Student: The target is a KOW domain-containing protein from Caudoviricetes, with this sequence: MTKFKTGDRVVVARGSNAKLGCKGEVTHYGSVQGTVFVLLDGDTPNNLRWFYEESLDLLVDTPETAPFNLCPKQLAVLEAATELSEARIKFEKALDALNNKQ

The starting antibody Fv has these heavy (HC) and light (LC) chains: VH: QVQLVQSGAEVKKPGASVKVSCKASGYTFTYYLIHWVRQAPGQGLEWMGTIRVPLGTPNYAQKFQGRVSMTRDTSTSTVYMELSSLRYEDTAVYYCARDRGDDDDEDEYYETITFDYWGQGTLVTVSS VL: QSVLTQPASVSGSPGQSITISCTGTSSDNVGINFVSWYQQHPGKAPKLMIYEDDERASGVSSRFSGSKSGNTASLTISGLQAEDEADYYCFSELINSGIVFGGGTKLTVL

Here is the predicted structure of the unmutated complex.
């Protein structure tokens, strides 16, 4: 008896600290009983990951809340990278201003 | 330091059973799957099955279904693999191996099957 | 014969680079699942070298690298050294064949 079927939209709701909150699509059940392979949003089709059934919750069809479904930890990294880029630009501008002063 | 220490070599007759132990230390025993992998002399590696340590739930390769039993004792941090109705072709080194799991997680949740630490191996010889 | 095909042997001289392949069948395509690689010296337990196609295990030399393209995973060893002489196994969980190791490759350093 399986909790999910191919194509189900799911979220990692429990267990995995690294993937908590990630969303994806169920592809198939694994060889270890109770394991489910999921293509997480943002992963390429050749990077399937498995989770225990009890780690996943079914996502019901609802209006899209975001067109880009990064995992929470991936989103945090992207936000940090943006801040770093902005800080580098500020530093470079300050250095340029210093070098141009008489 | 993670360590898996297995029981010593065994010599058995065809039709007998063998039970190999694997004692884990240096990590939280209940957070990781333990797998069993065997290697016949001069041959490659063959996955036999796995056990979810906290629940004691085993999953066996189809080839061994009906002949293998995998159990654990959380009070001694030990897993066991028992193979019955032994045949000459069961002569092999038997390894326990820990699944890497999610290295940041204190729960038994896994993204891929990966064997990060191995026991030293237990030679089982089936001879008449 | 394993559904994951590796060459039976490869050889190289010290300092060279060598590559060991691991190829699935048309129905058990390694391109859709992660591959890991294990090194085994004679009489010793296997050791994890690469996981998730290209991630180096802790303590493994940067001379070891992994990649995957199409239905073939590859382990590359650069700057070949005598200590690299060992057997190497790929591993994956395949949709039809399940959990499987490749047949293994003996690396000889000449």
């Amino acid at each position: 008896m399986t909790k999910f079927k191919t194509g189900d939209r799911v979220v990692v709701a429990r267990g995995s600290n690294a993937k908590l909150g990630c969303k994806g699509e169920v592809t198939h059940y694994g060889s270890v009983q109770g394991t489910v392979f999921v293509l997480l949003d943002g992963d390429t089709p050749n990077n399937l990951r498995w989770f225990y059934e009890e780690s996943l919750d079914l996502l019901v069809d609802t209006p899209e809340t975001a067109p880009f479904n990064l995992c929470p930890k991936q989103l945090a990294v992207l936000e940090a990278a943006t801040e770093l880029s902005e800080a580098r630009i500020k530093f470079e501008k300050a250095l340029d201003a210093l070098n141009n002063k008489q | 330091q993670v360590q898996l220490v297995q029981s010593g070599a065994e010599v058995k007759k065809p039709g007998a059973s063998v039970k190999v132990s694997c004692k884990a230390s240096g990590y939280t025993f209940t957070y990781y799957l333990i797998h069993w992998v065997r290697q016949a002399p001069g041959q490659g590696l063959e996955w036999m099955g796995t056990i979810r340590v906290p629940l004691g739930t085993p999953n066996y390769a189809q080839k061994f279904q009906g002949r293998v039993s995998m159990t654990r004792d959380t009070s001694t941090s030990t897993v066991y693999m028992e193979l019955s109705s032994l045949r000459y072709e069961d002569t092999a080194v038997y390894y326990c191996a820990r699944d890497r799991g999610d290295d940041d997680d204190e729960d038994e949740y896994y993204e891929t099957i990966t064997f990060d630490y191995w026991g030293q191996g237990t030679l089982v010889t089936v001879s008449s | 014969q394993s559904v994951l095909t590796q060459p039976a042997s490869v050889s190289g001289s010290p300092g060279q680079s060598i590559t060991i392949s691991c190829t699935g069948t048309s129905s058990d395509n390694v391109g859709i699942n992660f591959v890991s690689w294990y090194q085994q010296h004679p009489g010793k337990a296997p050791k994890l070298m690469i996981y998730e196609d290209d991630e180096r295990a802790s303590g493994v030399s940067s001379r070891f690298s992994g990649s995957k393209s199409g239905n073939t995973a590859s382990l590359t060893i650069s700057g070949l050294q005598a200590e690299d002489e060992a057997d190497y196994y790929c591993f994956s969980e395949l949709i039809n064949s399940g959990i499987v190791f490749g047949g293994g490759t003996k690396l000889t350093v000449l």

Tutor: Every structure and binding outcome here comes from computational prediction, not measurement.

Student: Numbering sequentially along each chain, what happens with LC Asp53Asn and LC Asn96Asp together?

Tutor: The variant ranks better and becomes the parent sequence. In CDR-L2, Asp53 only grazes target Asn47, whereas Asn53 hydrogen-bonds to it. LC Lys68 also gains a bond to target Asn47, and LC Asn33 to the target Leu48 backbone. Position 96, in CDR-L3, has no lasting contact either way. The new amide is a plausible cause, but neither mutation is tested alone.

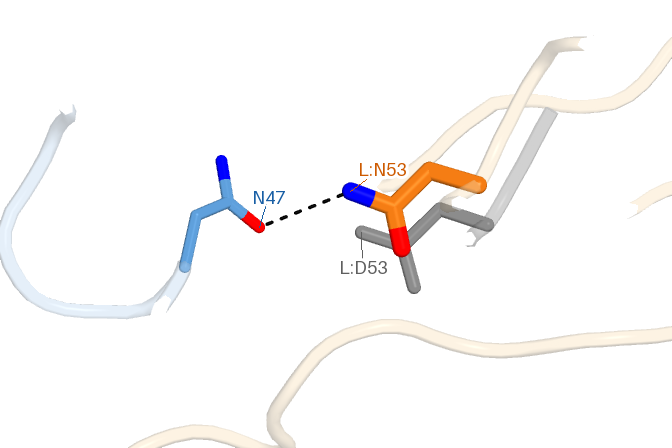
LC Asp53Asn beside target Asn47, with the old side chain gray, the new one orange and target residues blue. In every panel, a dashed line is a polar contact in that particular model; the text counts only contacts that most of the models share.

Student: What about HC Ile113Phe, in CDR-H3?

Tutor: It is predicted to be advantageous and is carried forward. Isoleucine rests against target Trp50, while phenylalanine also reaches target Val32 and Phe37. The larger ring probably covers this hydrophobic patch more fully.

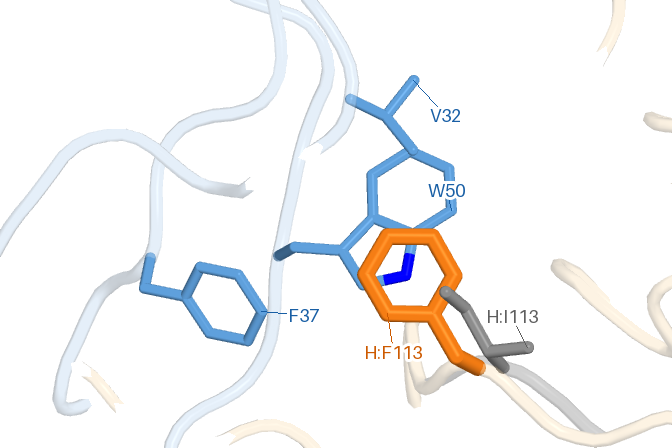
HC Ile113Phe with target Val32, Phe37 and Trp50.

Student: How does LC Ile99Asp fare?

Tutor: It ranks far worse, so Ile99 stays. This CDR-L3 isoleucine only brushes target Ser31 and Val32. Aspartate gains a hydrogen bond to Ser31, but the backbone bond between HC Glu111 and target Trp50 disappears. Placing a charge beside the hydrophobic patch may cost more than the new bond repays.

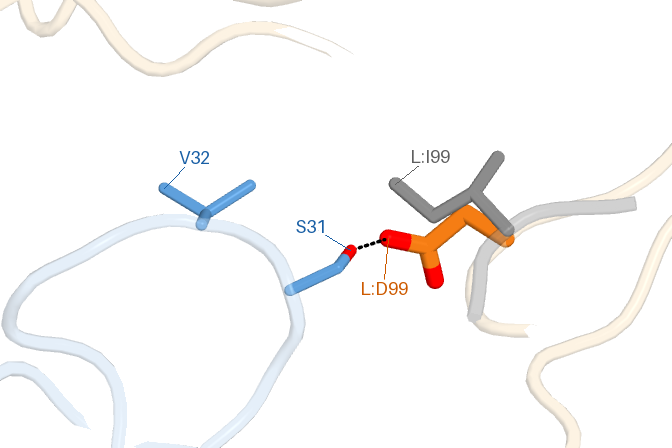
LC Ile99Asp with target Ser31 and Val32.

Student: And LC Phe34Lys, in CDR-L1?

Tutor: That variant is expected to be a much weaker binder and is dropped. Phe34 lies against target Asn47, Leu48 and Arg49, and with lysine the complex cannot be placed reliably. Losing a flat packing surface and bringing a positive charge near Arg49 could both contribute.

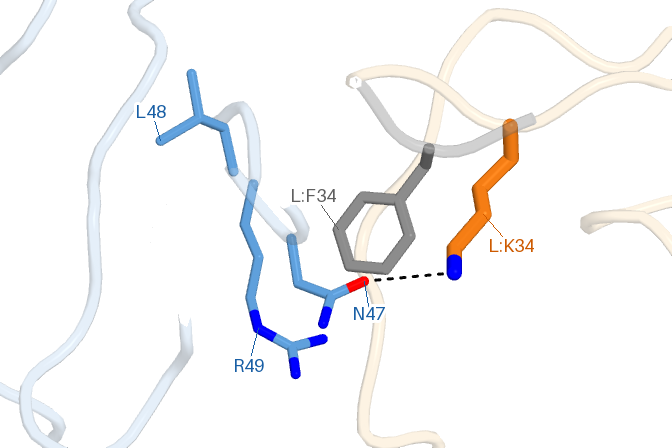
LC Phe34Lys with target Asn47, Leu48 and Arg49.

Student: What does HC Tyr109Ser do?

Tutor: It ranks better and joins the parent sequence. In the preceding parent, this CDR-H3 tyrosine has no stable contact. Serine sits against target Ser16 and hydrogen-bonds to it and to the target Gly15 backbone. HC Thr112 also gains a backbone bond to target Trp50, LC Glu93 bonds to target His28, and HC Trp47 meets target Val32. A small hydroxyl side chain seems to fit this target loop more closely than a bulky ring.

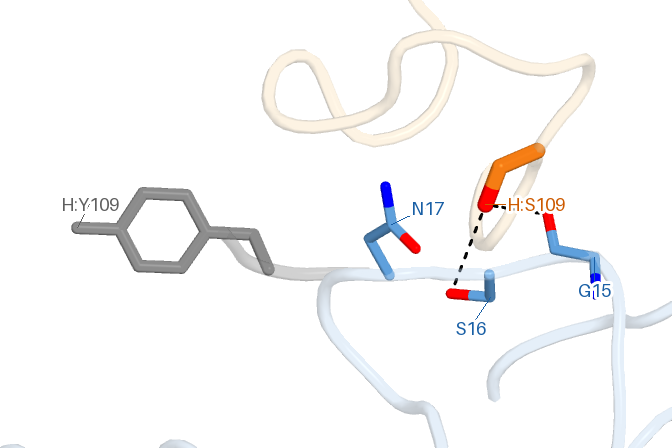
HC Tyr109Ser with target Gly15, Ser16 and Asn17, the old binder overlaid on the new pose.

Student: Suppose we return to CDR-L2 with LC Asn53Lys?

Tutor: The mutation is predicted to be highly damaging, and Asn53 remains. Asparagine bonds to target Asn47, while lysine yields no dependable binding pose. Taken with the earlier aspartate, this suggests that a short, neutral amide suits the site better than either charge.

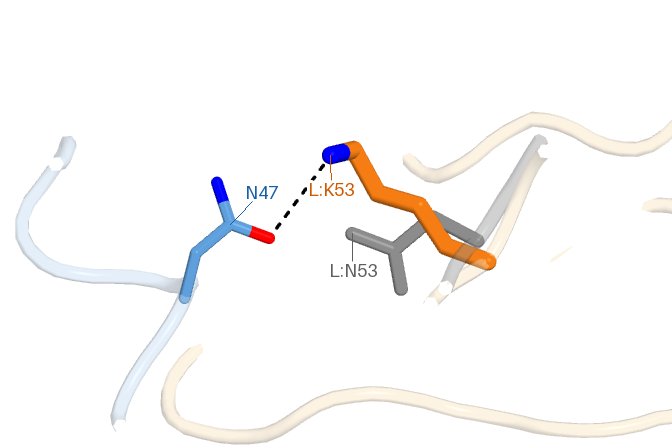
LC Asn53Lys with target Asn47.

Student: In the same loop, how about LC Ala57Pro?

Tutor: It is predicted to be tolerated, with no real gain, so it is not kept. Neither residue has a persistent target contact. Elsewhere, HC Asp102 gains a bond to the target Ala18 backbone, and HC Ser109 loses its bond to target Gly15.

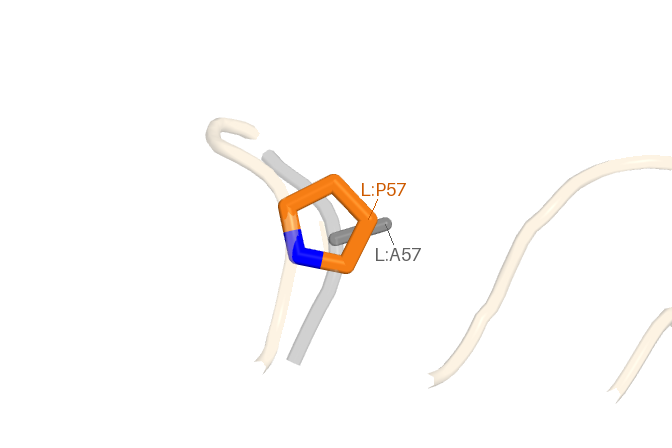
LC Ala57Pro, with no target residue near enough to draw.

Student: What comes of HC Arg52Trp, in CDR-H2?

Tutor: It ranks much worse and is discarded. Arginine leans on target Tyr52 and forms a salt bridge with target Glu54. Tryptophan hardly reaches that tyrosine and has no charge to pair with the glutamate. The salt bridge from HC Glu111 to target Lys19 goes too. The site appears to need arginine's combination of reach and positive charge.

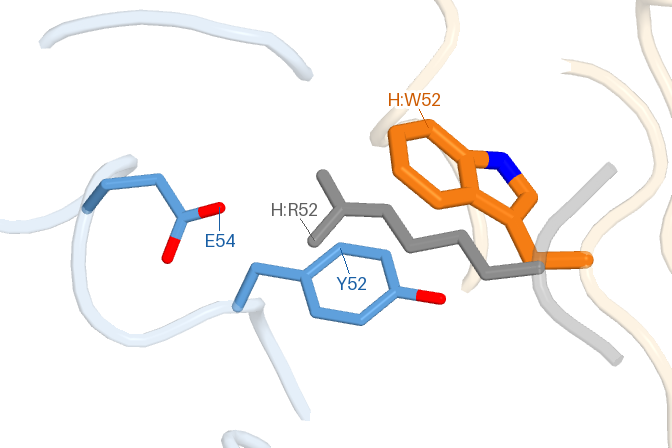
HC Arg52Trp with target Tyr52 and Glu54.

Student: And HC Glu108Ser combined with LC Leu94Phe?

Tutor: The pair ranks worse, and neither is retained. In CDR-H3, Glu108 lies against target Tyr52, whereas serine makes no lasting contact, and HC Tyr110 also leaves that tyrosine. Position 94, in CDR-L3, stays off the target with either residue. Reduced coverage of target Tyr52 may be responsible, though the two mutations cannot be separated.

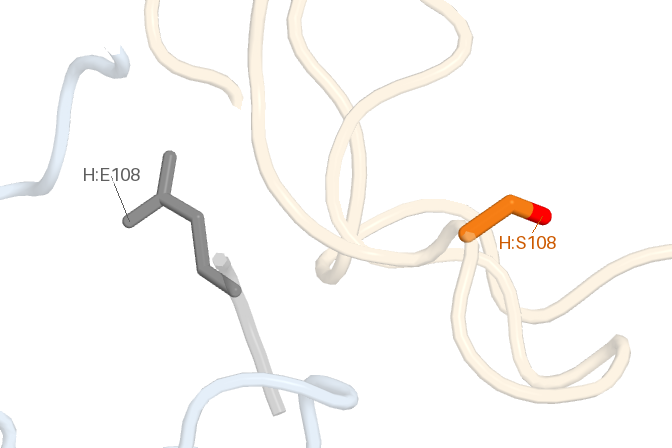
HC Glu108Ser, with the old binder overlaid on the new pose and no target residue near enough to draw.

Student: What is the result of LC Asn33Ala, in CDR-L1?

Tutor: A much weaker binder is expected, so the parent sequence stands. Asn33 nestles against target Leu48 and hydrogen-bonds to its backbone. Alanine cannot make that side-chain bond and only skims target Asn46. LC Lys68 also loses its bond to target Asn47, suggesting that Asn33 helps seat this whole target loop.

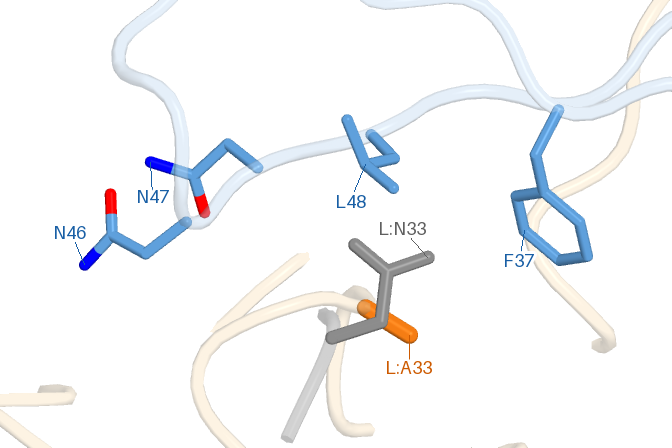
LC Asn33Ala with target Asn46, Asn47, Leu48 and Phe37.

Student: How does LC Asn33His compare with the parent?

Tutor: It also ranks far worse and is dropped. Histidine is polar, but it makes only glancing contacts with target His28, Phe37 and Asn46 in place of the bond to Leu48. Although LC Ile32 picks up a backbone bond to target Leu48, HC Leu33 leaves target Trp50, and HC Trp47 and Thr50 leave target Val32. Polarity without the matching shape seems insufficient.

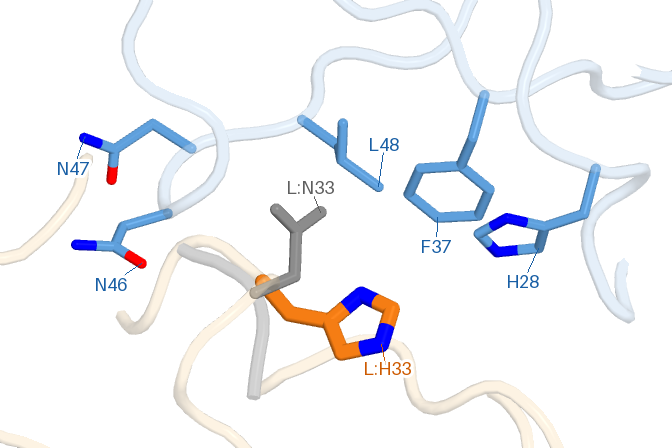
LC Asn33His with target His28, Phe37, Asn46, Asn47 and Leu48.

Student: And LC Asn33Leu?

Tutor: The prediction is that it is severely damaging, and it is not adopted. No convincing pose emerges. Leucine is close to asparagine in size but has no amide, so the bond to the target Leu48 backbone probably matters beyond simply filling space.

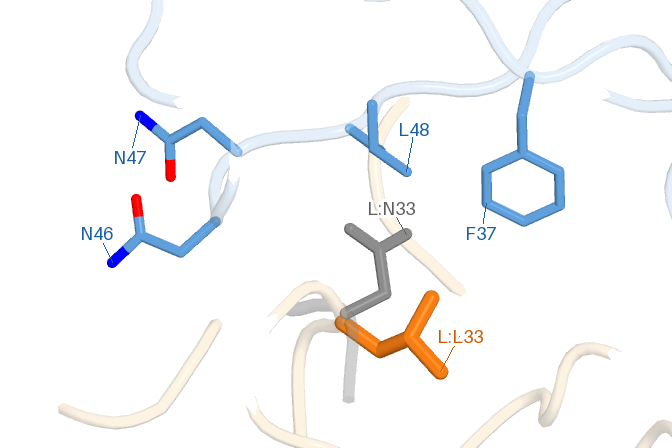
LC Asn33Leu with target Asn46, Asn47, Leu48 and Phe37.

Student: Back in CDR-H3, what about HC Tyr110Ile?

Tutor: It ranks about level with the parent sequence, which keeps tyrosine. The ring lies against target Trp50 and Tyr52, while the isoleucine variant instead makes a backbone hydrogen bond to target Arg49. HC Ser109 loses its bond to target Gly15, but HC Glu111 gains contacts with target Ser16 and Phe51. The loop may be rearranging enough to compensate.

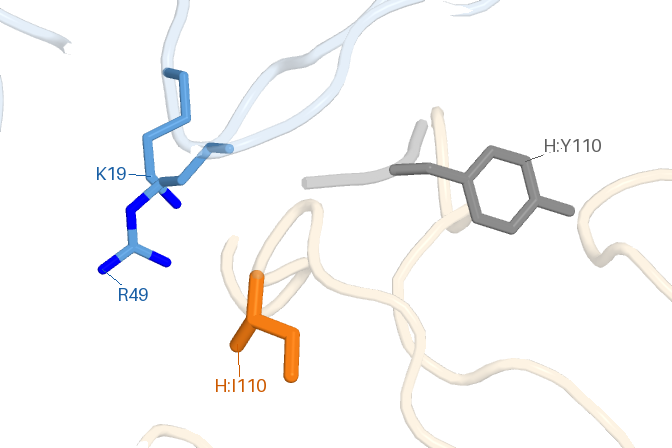
HC Tyr110Ile with target Lys19 and Arg49, the old binder overlaid on the new pose.

Student: How do HC Thr112Val and LC Asn33Tyr do together?

Tutor: They rank far worse, and both are left out. In CDR-H3, Val112 keeps only a faint contact with target Trp50, where Thr112 has a backbone bond. LC Tyr33 gives up target Leu48 to bond with target His28 and lie against it and Phe37. As with histidine there, HC contacts with target Val32 and Trp50 are lost. The other position 33 variants make tyrosine a likely culprit, but valine's share is unknown.

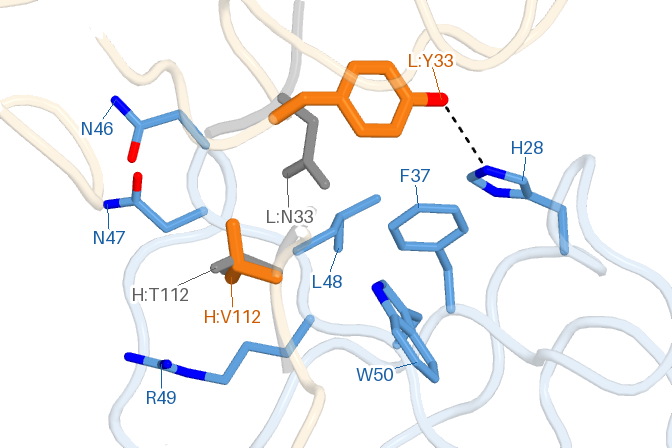
LC Asn33Tyr and HC Thr112Val with target His28, Phe37, Leu48, Trp50 and neighboring residues.

Student: What happens with HC Phe113Ala plus LC Glu93Lys?

Tutor: This variant is expected to bind far more weakly and is set aside. It has no reliable pose. Alanine removes the ring that covers target Val32, Phe37 and Trp50, while lysine reverses the charge of a CDR-L3 residue that bonds to target His28 and touches Phe37. Either could be enough.

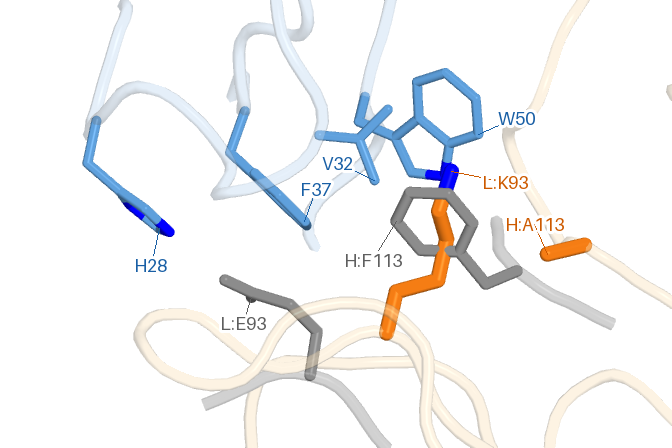
LC Glu93Lys and HC Phe113Ala with target His28, Val32, Phe37 and Trp50.

Student: And LC Glu93Asp alone?

Tutor: It is predicted to be tolerated but no better, so Glu93 stays. The shorter aspartate still touches target Phe37 but loses the bond to target His28, and HC Ser109 loses some contact with target Gly15 and Ser16. The bond to His28 therefore looks dispensable, at least while the position remains acidic.

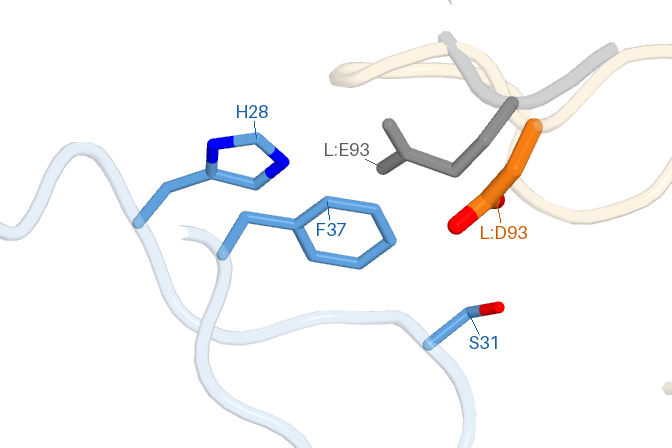
LC Glu93Asp with target His28, Ser31 and Phe37.

Student: Which design is best overall?

Tutor: The one carrying LC Asp53Asn, LC Asn96Asp, HC Ile113Phe and HC Tyr109Ser. It ranks far better than the start, with moderate confidence in its predicted interface. Its sequence is: VH: QVQLVQSGAEVKKPGASVKVSCKASGYTFTYYLIHWVRQAPGQGLEWMGTIRVPLGTPNYAQKFQGRVSMTRDTSTSTVYMELSSLRYEDTAVYYCARDRGDDDDEDESYETFTFDYWGQGTLVTVSS VL: QSVLTQPASVSGSPGQSITISCTGTSSDNVGINFVSWYQQHPGKAPKLMIYENDERASGVSSRFSGSKSGNTASLTISGLQAEDEADYYCFSELIDSGIVFGGGTKLTVL

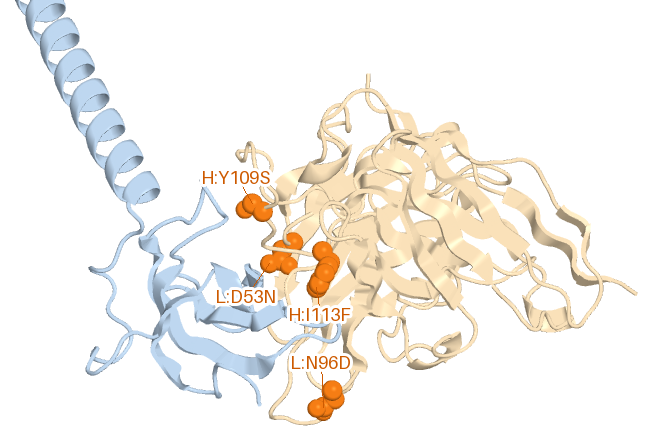
The final complex, with the target pale blue, the binder pale orange and side chains that differ from the start as orange spheres.

Student: So what does this target want from a binder?

Tutor: The predictions favor a hydrophobic center, with an aromatic ring at HC 113 covering target Val32, Phe37 and Trp50, supported by HC Leu33, Trp47 and Thr50. Along the target loop from Asn46 to Leu48, they favor neutral amides at LC 33 and 53 and a ring at LC 34. The loop at target Gly15 and Ser16 suits a small hydroxyl side chain at HC 109.

Complementary charges surround the center. HC Arg52 pairs with target Glu54, and the modelled complex also pairs HC Glu111 with target Lys19 and Arg49, and LC Glu52 with Arg49, though those two glutamates are untested. There is some latitude at HC 110, LC 57 and, between the two acids, LC 93.

The predictions argue against lysine at LC 34 or 53, aspartate at LC 99, tryptophan at HC 52, and every replacement tried for LC Asn33, even those that make new contacts.